# Reshaping a nanobody against Drosophila Longitudinals lacking protein-like

The target was Longitudinals lacking protein-like, a fruit fly BTB-domain protein. The site lay toward its C-terminal end, across a helical surface and the adjoining loops.

Target sequence: MMSSDQQFFLKWNDFQTNMVTSFRHLRDEKSFTDVTLACEGQTCKAHKMVLSACSPYFKALLEENPSKHPIIILKDVSYIHLQAILEFMYAGEVNVSQEQLPAFLKTADRLKVKGLAETPSSIKREG

Starting nanobody: QVQLQESGGGLVQPGGSLRLSCAASGFTFSDYGMSWVRQAPGEGREWVSYISDTGSLAYYARSVKGRFTIARDNVKNTLYLLMDSLKSDDTAVYYCARMIGPALRPEDVDHWGQGTQVTVSS

This is the structural model for those sequences.
Amino acid sequence: MMSSDQQFFLKWNDFQTNMVTSFRHLRDEKSFTDVTLACEGQTCKAHKMVLSACSPYFKALLEENPSKHPIIILKDVSYIHLQAILEFMYAGEVNVSQEQLPAFLKTADRLKVKGLAETPSSIKREG
Amino acid sequence: QVQLQESGGGLVQPGGSLRLSCAASGFTFSDYGMSWVRQAPGEGREWVSYISDTGSLAYYARSVKGRFTIARDNVKNTLYLLMDSLKSDDTAVYYCARMIGPALRPEDVDHWGQGTQVTVSS
């Protein structure tokens, strides 16, 4: 017979997956979006909290410009790469063709996207 | 001398699993990204997967996403490829590669292993 003073750990095994899915749906429905990103004459809406959590570049920019719904114009960023970066930020993964990979990674590095901007190690010769 | 030695290949039936290993020596393993690249008979080399120096980021070819898992152990200086749900199209020699850049271009590889054969047939 189990004692009534026992403690149990309750764990939602899919918590991280459910949170990711929920934030992606909020972005897609434009619910609670509070920032507009613009490049190549196109715009998309996102959440300041997600951008700031995933990019020190956006964090600094958004903290320096505390408006209710800022518009951030990204120079020399292709819209297809911006969309891929946003997908990576919200989902932790994204499909990128091998042909586009060098340009995509360069853009992610310029925007200091966590997880992508730390990919290259220093070049070293062992000898 | 930089050395990369693959192992774990073999003959397996469709739907089967294999675990490839690549033992690294002669360099500071934790300073480099690593890749698996495969070559089927009569074909060019095809990128399979990449893992960053810390292991925090991994790339997968679309053809293997969800079936293969790249991993590394920076204490044991070993790179892994866990291969599940194998198909006949996965038959190839699998090479371990030391990466000097993340873009998966030939110039991003500075050392290749000897390769290990994986054969998937019924």

All structures and outcomes here came from model predictions, and none from experiments. Numbering runs sequentially along each chain, without an antibody scheme.

Initially, the binder's CDR3 lay against target Leu101, Pro102 and Leu105. Its CDR2 reached target Phe88 and Leu116, its CDR1 met the C-terminal tail, and its framework Lys65 paired with target Glu93.

## Step 1: Asp53Ser/Thr54Asp/Arg105Met

These substitutions were predicted to leave binding about the same, so the starting sequence remained the working design. In CDR2, Ser53 only grazed target Ser121, where Asp53 had rested, and position 54 made no lasting contact. In CDR3, Met105 lay against target Pro102 as arginine had. The pose shifted, trading a hydrogen bond to target Gln98 for contacts along the tail.

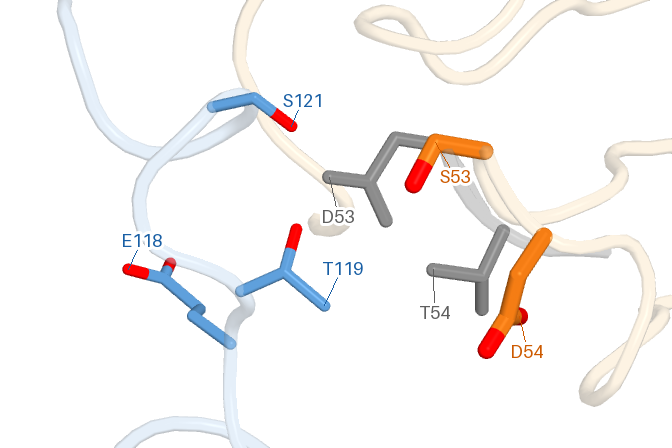
Asp53Ser/Thr54Asp, with old side chains in gray, new ones in orange, and target Glu118, Thr119 and Ser121 in blue. Only one of the repeated predictions is pictured each time, with dashes for its possible hydrogen bonds; the discussion ignores those that don't recur across predictions.

## Step 2: Thr54Asp/Pro102Arg/Ala103Asp

This combination was predicted to boost binding and became the working design. Binder Pro102 had touched only target Leu105. Arg102 kept that contact, formed salt bridges with target Asp109 and Glu118, and hydrogen-bonded to the target's Leu116 backbone. Arginine suits such a spot, where its aliphatic stem can cover a leucine while its charged tip reaches acids.

Binder Asp103 sat against target Pro102 like the alanine before it, and Asp54 stayed off the interface. Arg102 seemed the likeliest contributor, although this step did not isolate it.

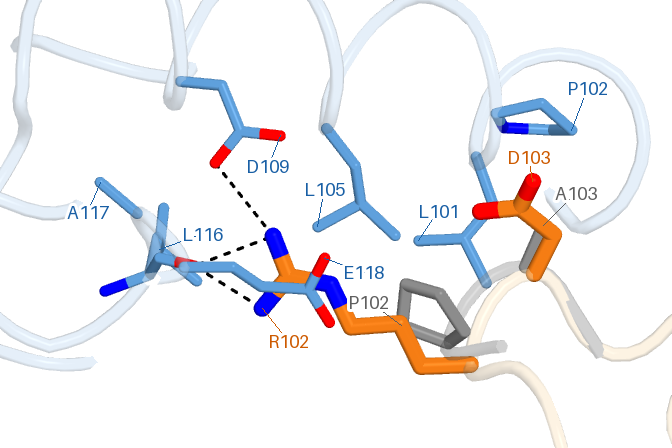
Pro102Arg/Ala103Asp with target Pro102, Leu105, Asp109, Leu116 and Glu118.

## Step 3: Asp53Lys/Arg102Pro/Asp103Ala/Pro106Glu

By the model, this variant was probably less likely to bind, and it was dropped. Restoring proline at binder position 102 removed the salt bridges to target Asp109 and Glu118. New contacts, including a hydrogen bond from binder Lys53 to target Thr119, apparently did not compensate. Binder position 106 engaged nothing in either form.

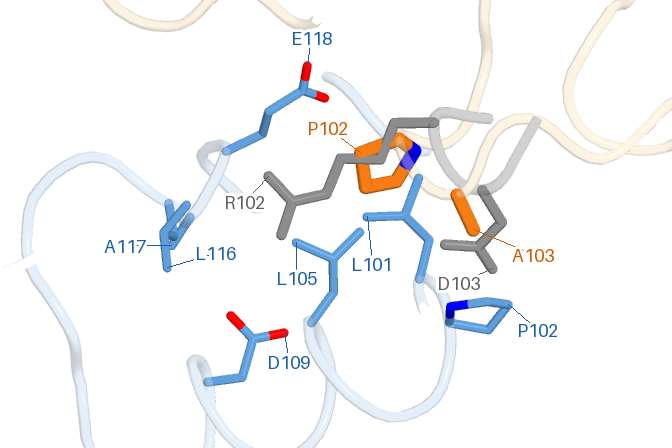
Arg102Pro/Asp103Ala with target Pro102, Leu105, Asp109 and Glu118.

## Step 4: Arg105Tyr

Arg105Tyr was expected to enhance affinity and was carried forward. Both side chains at this CDR3 position leaned on target Pro102, and binder Leu104 actually lost its backbone hydrogen bond to target Gln98, so the contacts alone did not explain the gain. Aromatic rings often stack well on proline, which may have favored tyrosine.

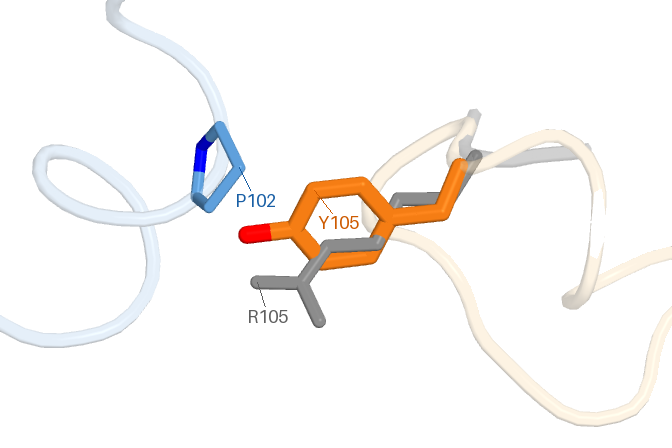
Arg105Tyr beside target Pro102.

## Step 5: Thr28Ser/Asp31Asn/Gly33Ala/Asp53Arg

The model made this variant more likely to bind, and it became the working design. None of the new CDR1 residues held a stable contact, while Arg53 in CDR2 merely brushed target Ser121 and Ser122. Altered loop shape or reduced negative charge might have helped, but the contacts offered no clear cause, and no single substitution could be credited.

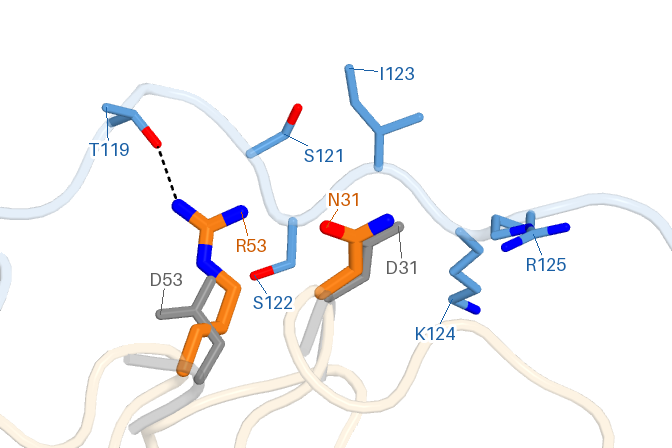
Asp53Arg/Asp31Asn with target Ser121, Ser122 and Lys124.

## Step 6: Tyr59Ile/Ile100Gln/Arg102Leu

Together these were predicted to diminish binding sharply, and they were discarded. Binder Tyr59 had covered target Leu101, binder Ile100 had rested on target Lys124, and binder Arg102 had bridged the target's Asp109 and Glu118. The variant could not be placed reliably, leaving its contacts unknown. Leucine cannot form salt bridges, a plausible cause, though the other substitutions may also have hurt.

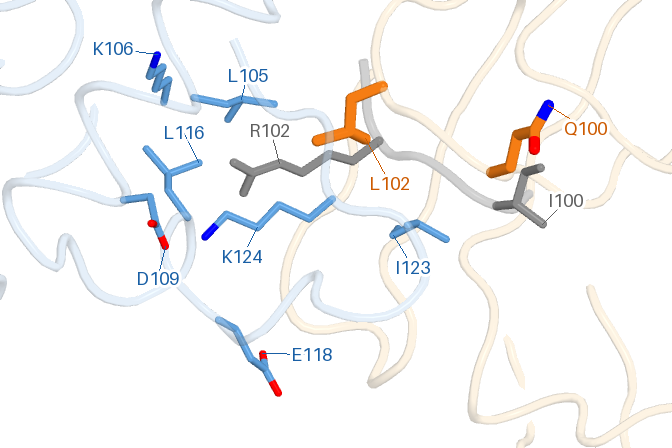
Arg102Leu/Ile100Gln with target Leu105, Asp109, Glu118 and Lys124.

## Step 7: Tyr105Arg

This reversion was expected to reduce affinity, so tyrosine stayed. Arginine only skimmed target Pro102, where the ring had packed, and binder Leu57 lost target Phe88. CDR1 gained tail contacts without rescuing the result. Together with step 4, this supported a preference for tyrosine over arginine here.

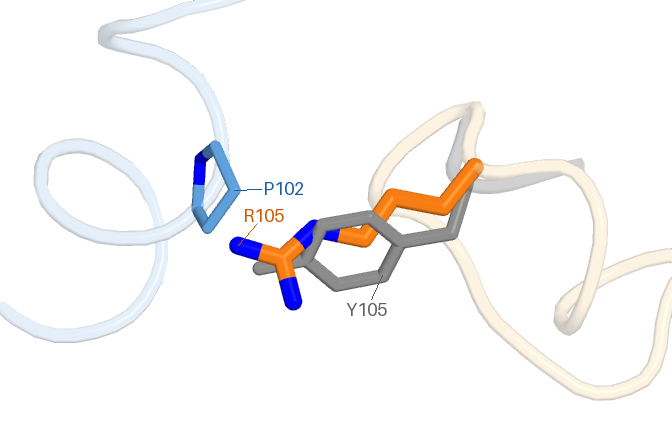
Tyr105Arg beside target Pro102.

## Step 8: Ser28Trp

Predicted binding hardly moved with Ser28Trp, which was not kept. Unlike serine, the large CDR1 tryptophan reached target Glu126 and hydrogen-bonded to its backbone. However, the pose shifted and binder Arg102 let go of target Glu118, so gains and losses may have cancelled.

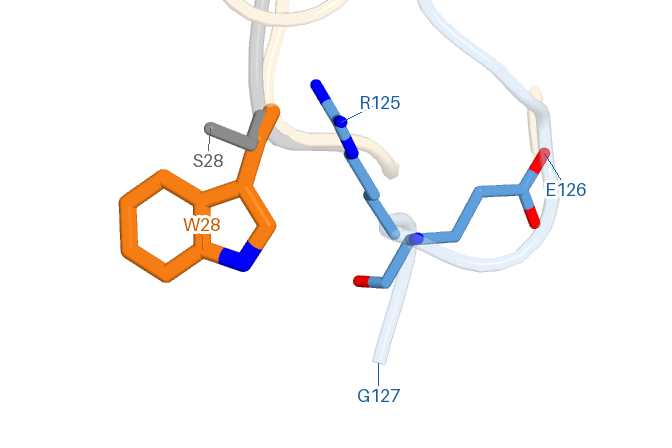
Ser28Trp with target Arg125, Glu126 and Gly127.

## Step 9: Tyr32Gln

Tyr32Gln was about as likely to bind as the working design, by the model, and was set aside. The CDR1 tyrosine had lacked a steady partner, whereas glutamine hydrogen-bonded to target Ser121 and touched Ile123. In the shifted pose, target Glu118 paired with binder Arg53 instead of Arg102, exchanging one salt bridge for another.

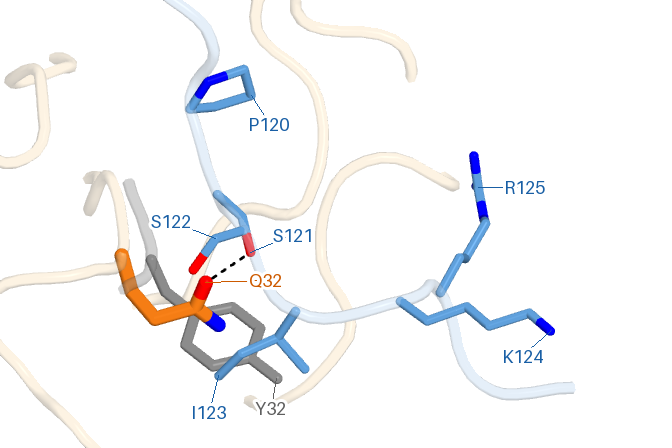
Tyr32Gln with target Pro120, Ser121 and Ile123.

## Step 10: Ile100Asp

Expected affinity was essentially unchanged by Ile100Asp, and isoleucine remained. This CDR3 position swapped packing against target Lys124 for a salt bridge with target Arg125. Lysine and arginine offer both nonpolar stems and positive tips, which may explain why this stretch accepted either chemistry.

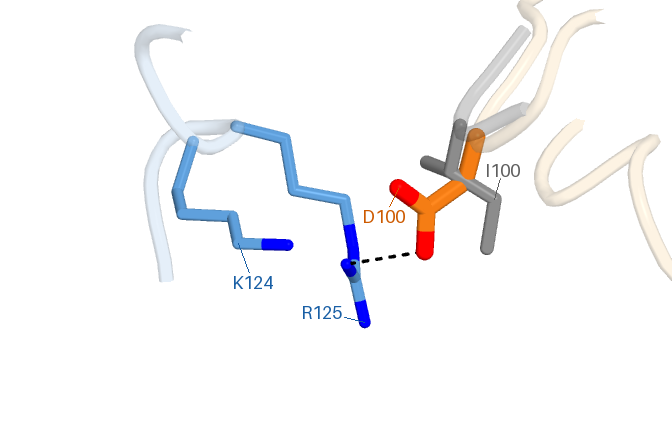
Ile100Asp with target Lys124 and Arg125.

## Step 11: Ser28Thr/Asn31Gly/Ala33Arg/Tyr105Arg

This set was predicted neither to boost nor to diminish binding, and the working design stood. Binder Arg33 took over target Glu118 from Arg102, while other CDR1 residues gathered around target Arg125. Binder Arg105 again made only glancing contact with target Pro102. Since that reversion was unfavorable alone, the CDR1 substitutions may have offset it.

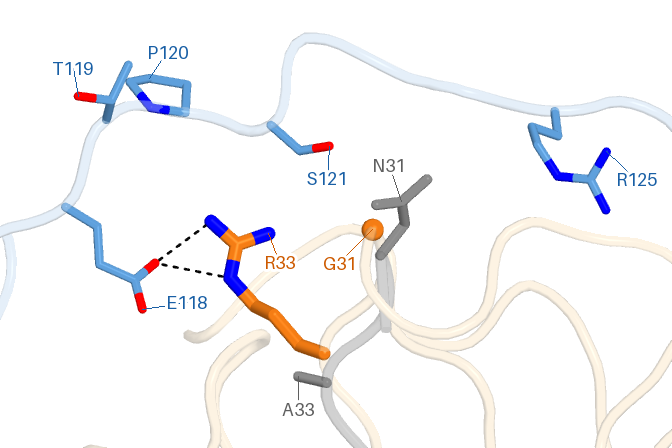
Ala33Arg/Asn31Gly with target Glu118, Ser121 and Arg125.

## Step 12: Phe29Leu/Leu104Gly/Tyr105Arg

By the model, this variant was far less likely to bind, and it was rejected. No dependable pose emerged. Glycine removed the CDR3 side chain that had covered target Leu101 and may have loosened the loop. The tyrosine against target Pro102 disappeared too, and binder Phe29, though outside the interface, might have supported CDR1. These effects could not be separated.

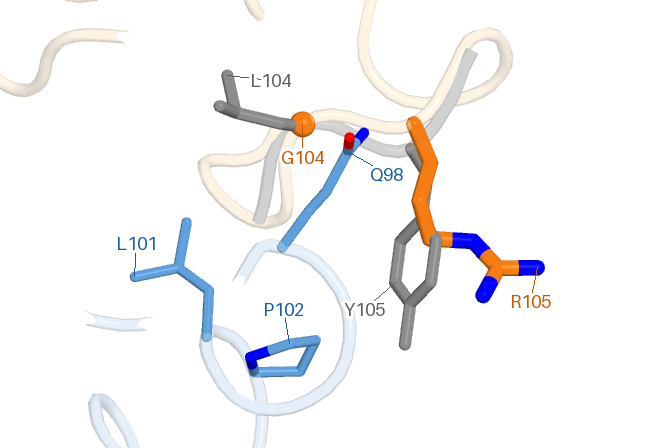
Leu104Gly/Tyr105Arg with target Gln98, Leu101 and Pro102.

## Step 13: Arg102Phe/Asp103Tyr/Leu104Trp

These aromatic substitutions were expected to reduce affinity greatly and were not retained. The replaced CDR3 residues had contacted target Leu101, Pro102 and Leu105 and supplied the salt bridges to Asp109 and Glu118. With the new pose uncertain, lost charge pairing and excess bulk were only possible explanations.

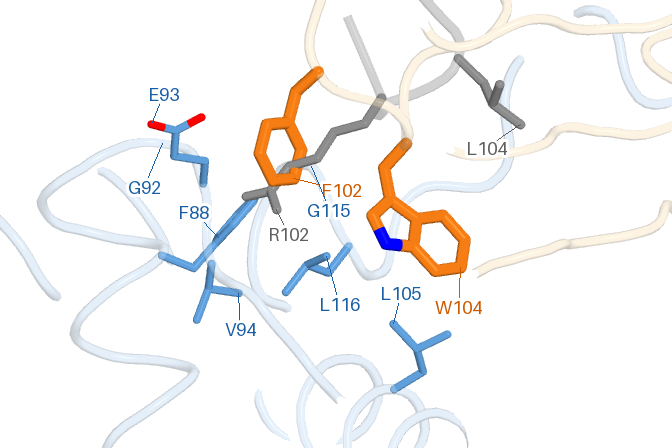
Arg102Phe/Leu104Trp, with the old binder laid onto the new pose, near target Phe88, Glu93, Leu105 and Leu116.

## Step 14: Arg102Tyr

Arg102Tyr alone was predicted to diminish binding severely, so arginine stayed. The model found no convincing placement for the variant. Tyrosine could in principle cover target Leu105, but it has no positive charge for target Asp109 and Glu118. This step isolated binder position 102 and suggested that losing its arginine could also account for much of steps 6 and 13.

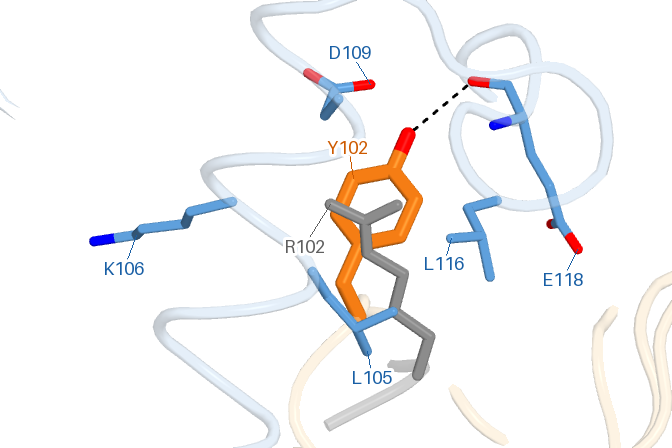
Arg102Tyr with target Leu105, Asp109 and Glu118.

## The resulting design and what the target wants

The best design came from step 5 and was, by the model, far more likely to bind than the start. It carried Thr28Ser/Asp31Asn/Gly33Ala/Asp53Arg/Thr54Asp/Pro102Arg/Ala103Asp/Arg105Tyr, and its interface was predicted with moderate confidence.

Final nanobody: QVQLQESGGGLVQPGGSLRLSCAASGFSFSNYAMSWVRQAPGEGREWVSYISRDGSLAYYARSVKGRFTIARDNVKNTLYLLMDSLKSDDTAVYYCARMIGRDLYPEDVDHWGQGTQVTVSS

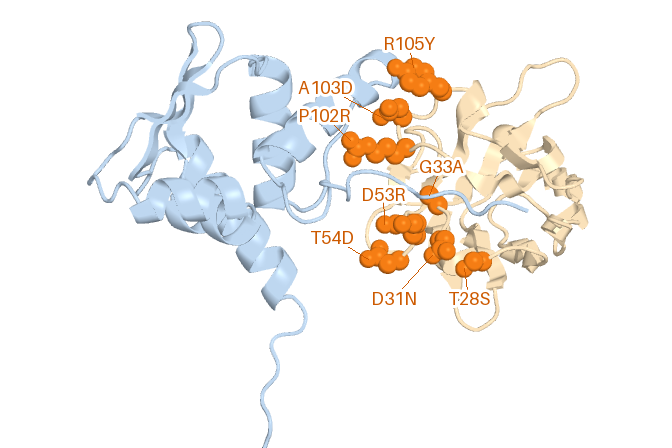
The final complex, with the target pale blue, the binder pale orange, and side chains that differ from the start as orange spheres.

Above all, the predictions favored arginine at binder position 102, lying across target Leu105 and pairing with Asp109 and Glu118, although its Glu118 link could be traded for other contacts. They also favored tyrosine at binder position 105 against target Pro102, which binder Asp103 touched as well.

Nonpolar contacts surrounded this core, with binder Tyr59 and Leu104 on target Leu101 and binder Leu57 on target Phe88 and Leu116. Binder Lys65 paired with target Glu93. None of these supporting residues was tested alone.

The predictions argued against uncharged residues at binder position 102 and, less certainly, against glycine or tryptophan at 104. Extra contacts with the target's C-terminal tail came easily but brought no clear gain in predicted binding.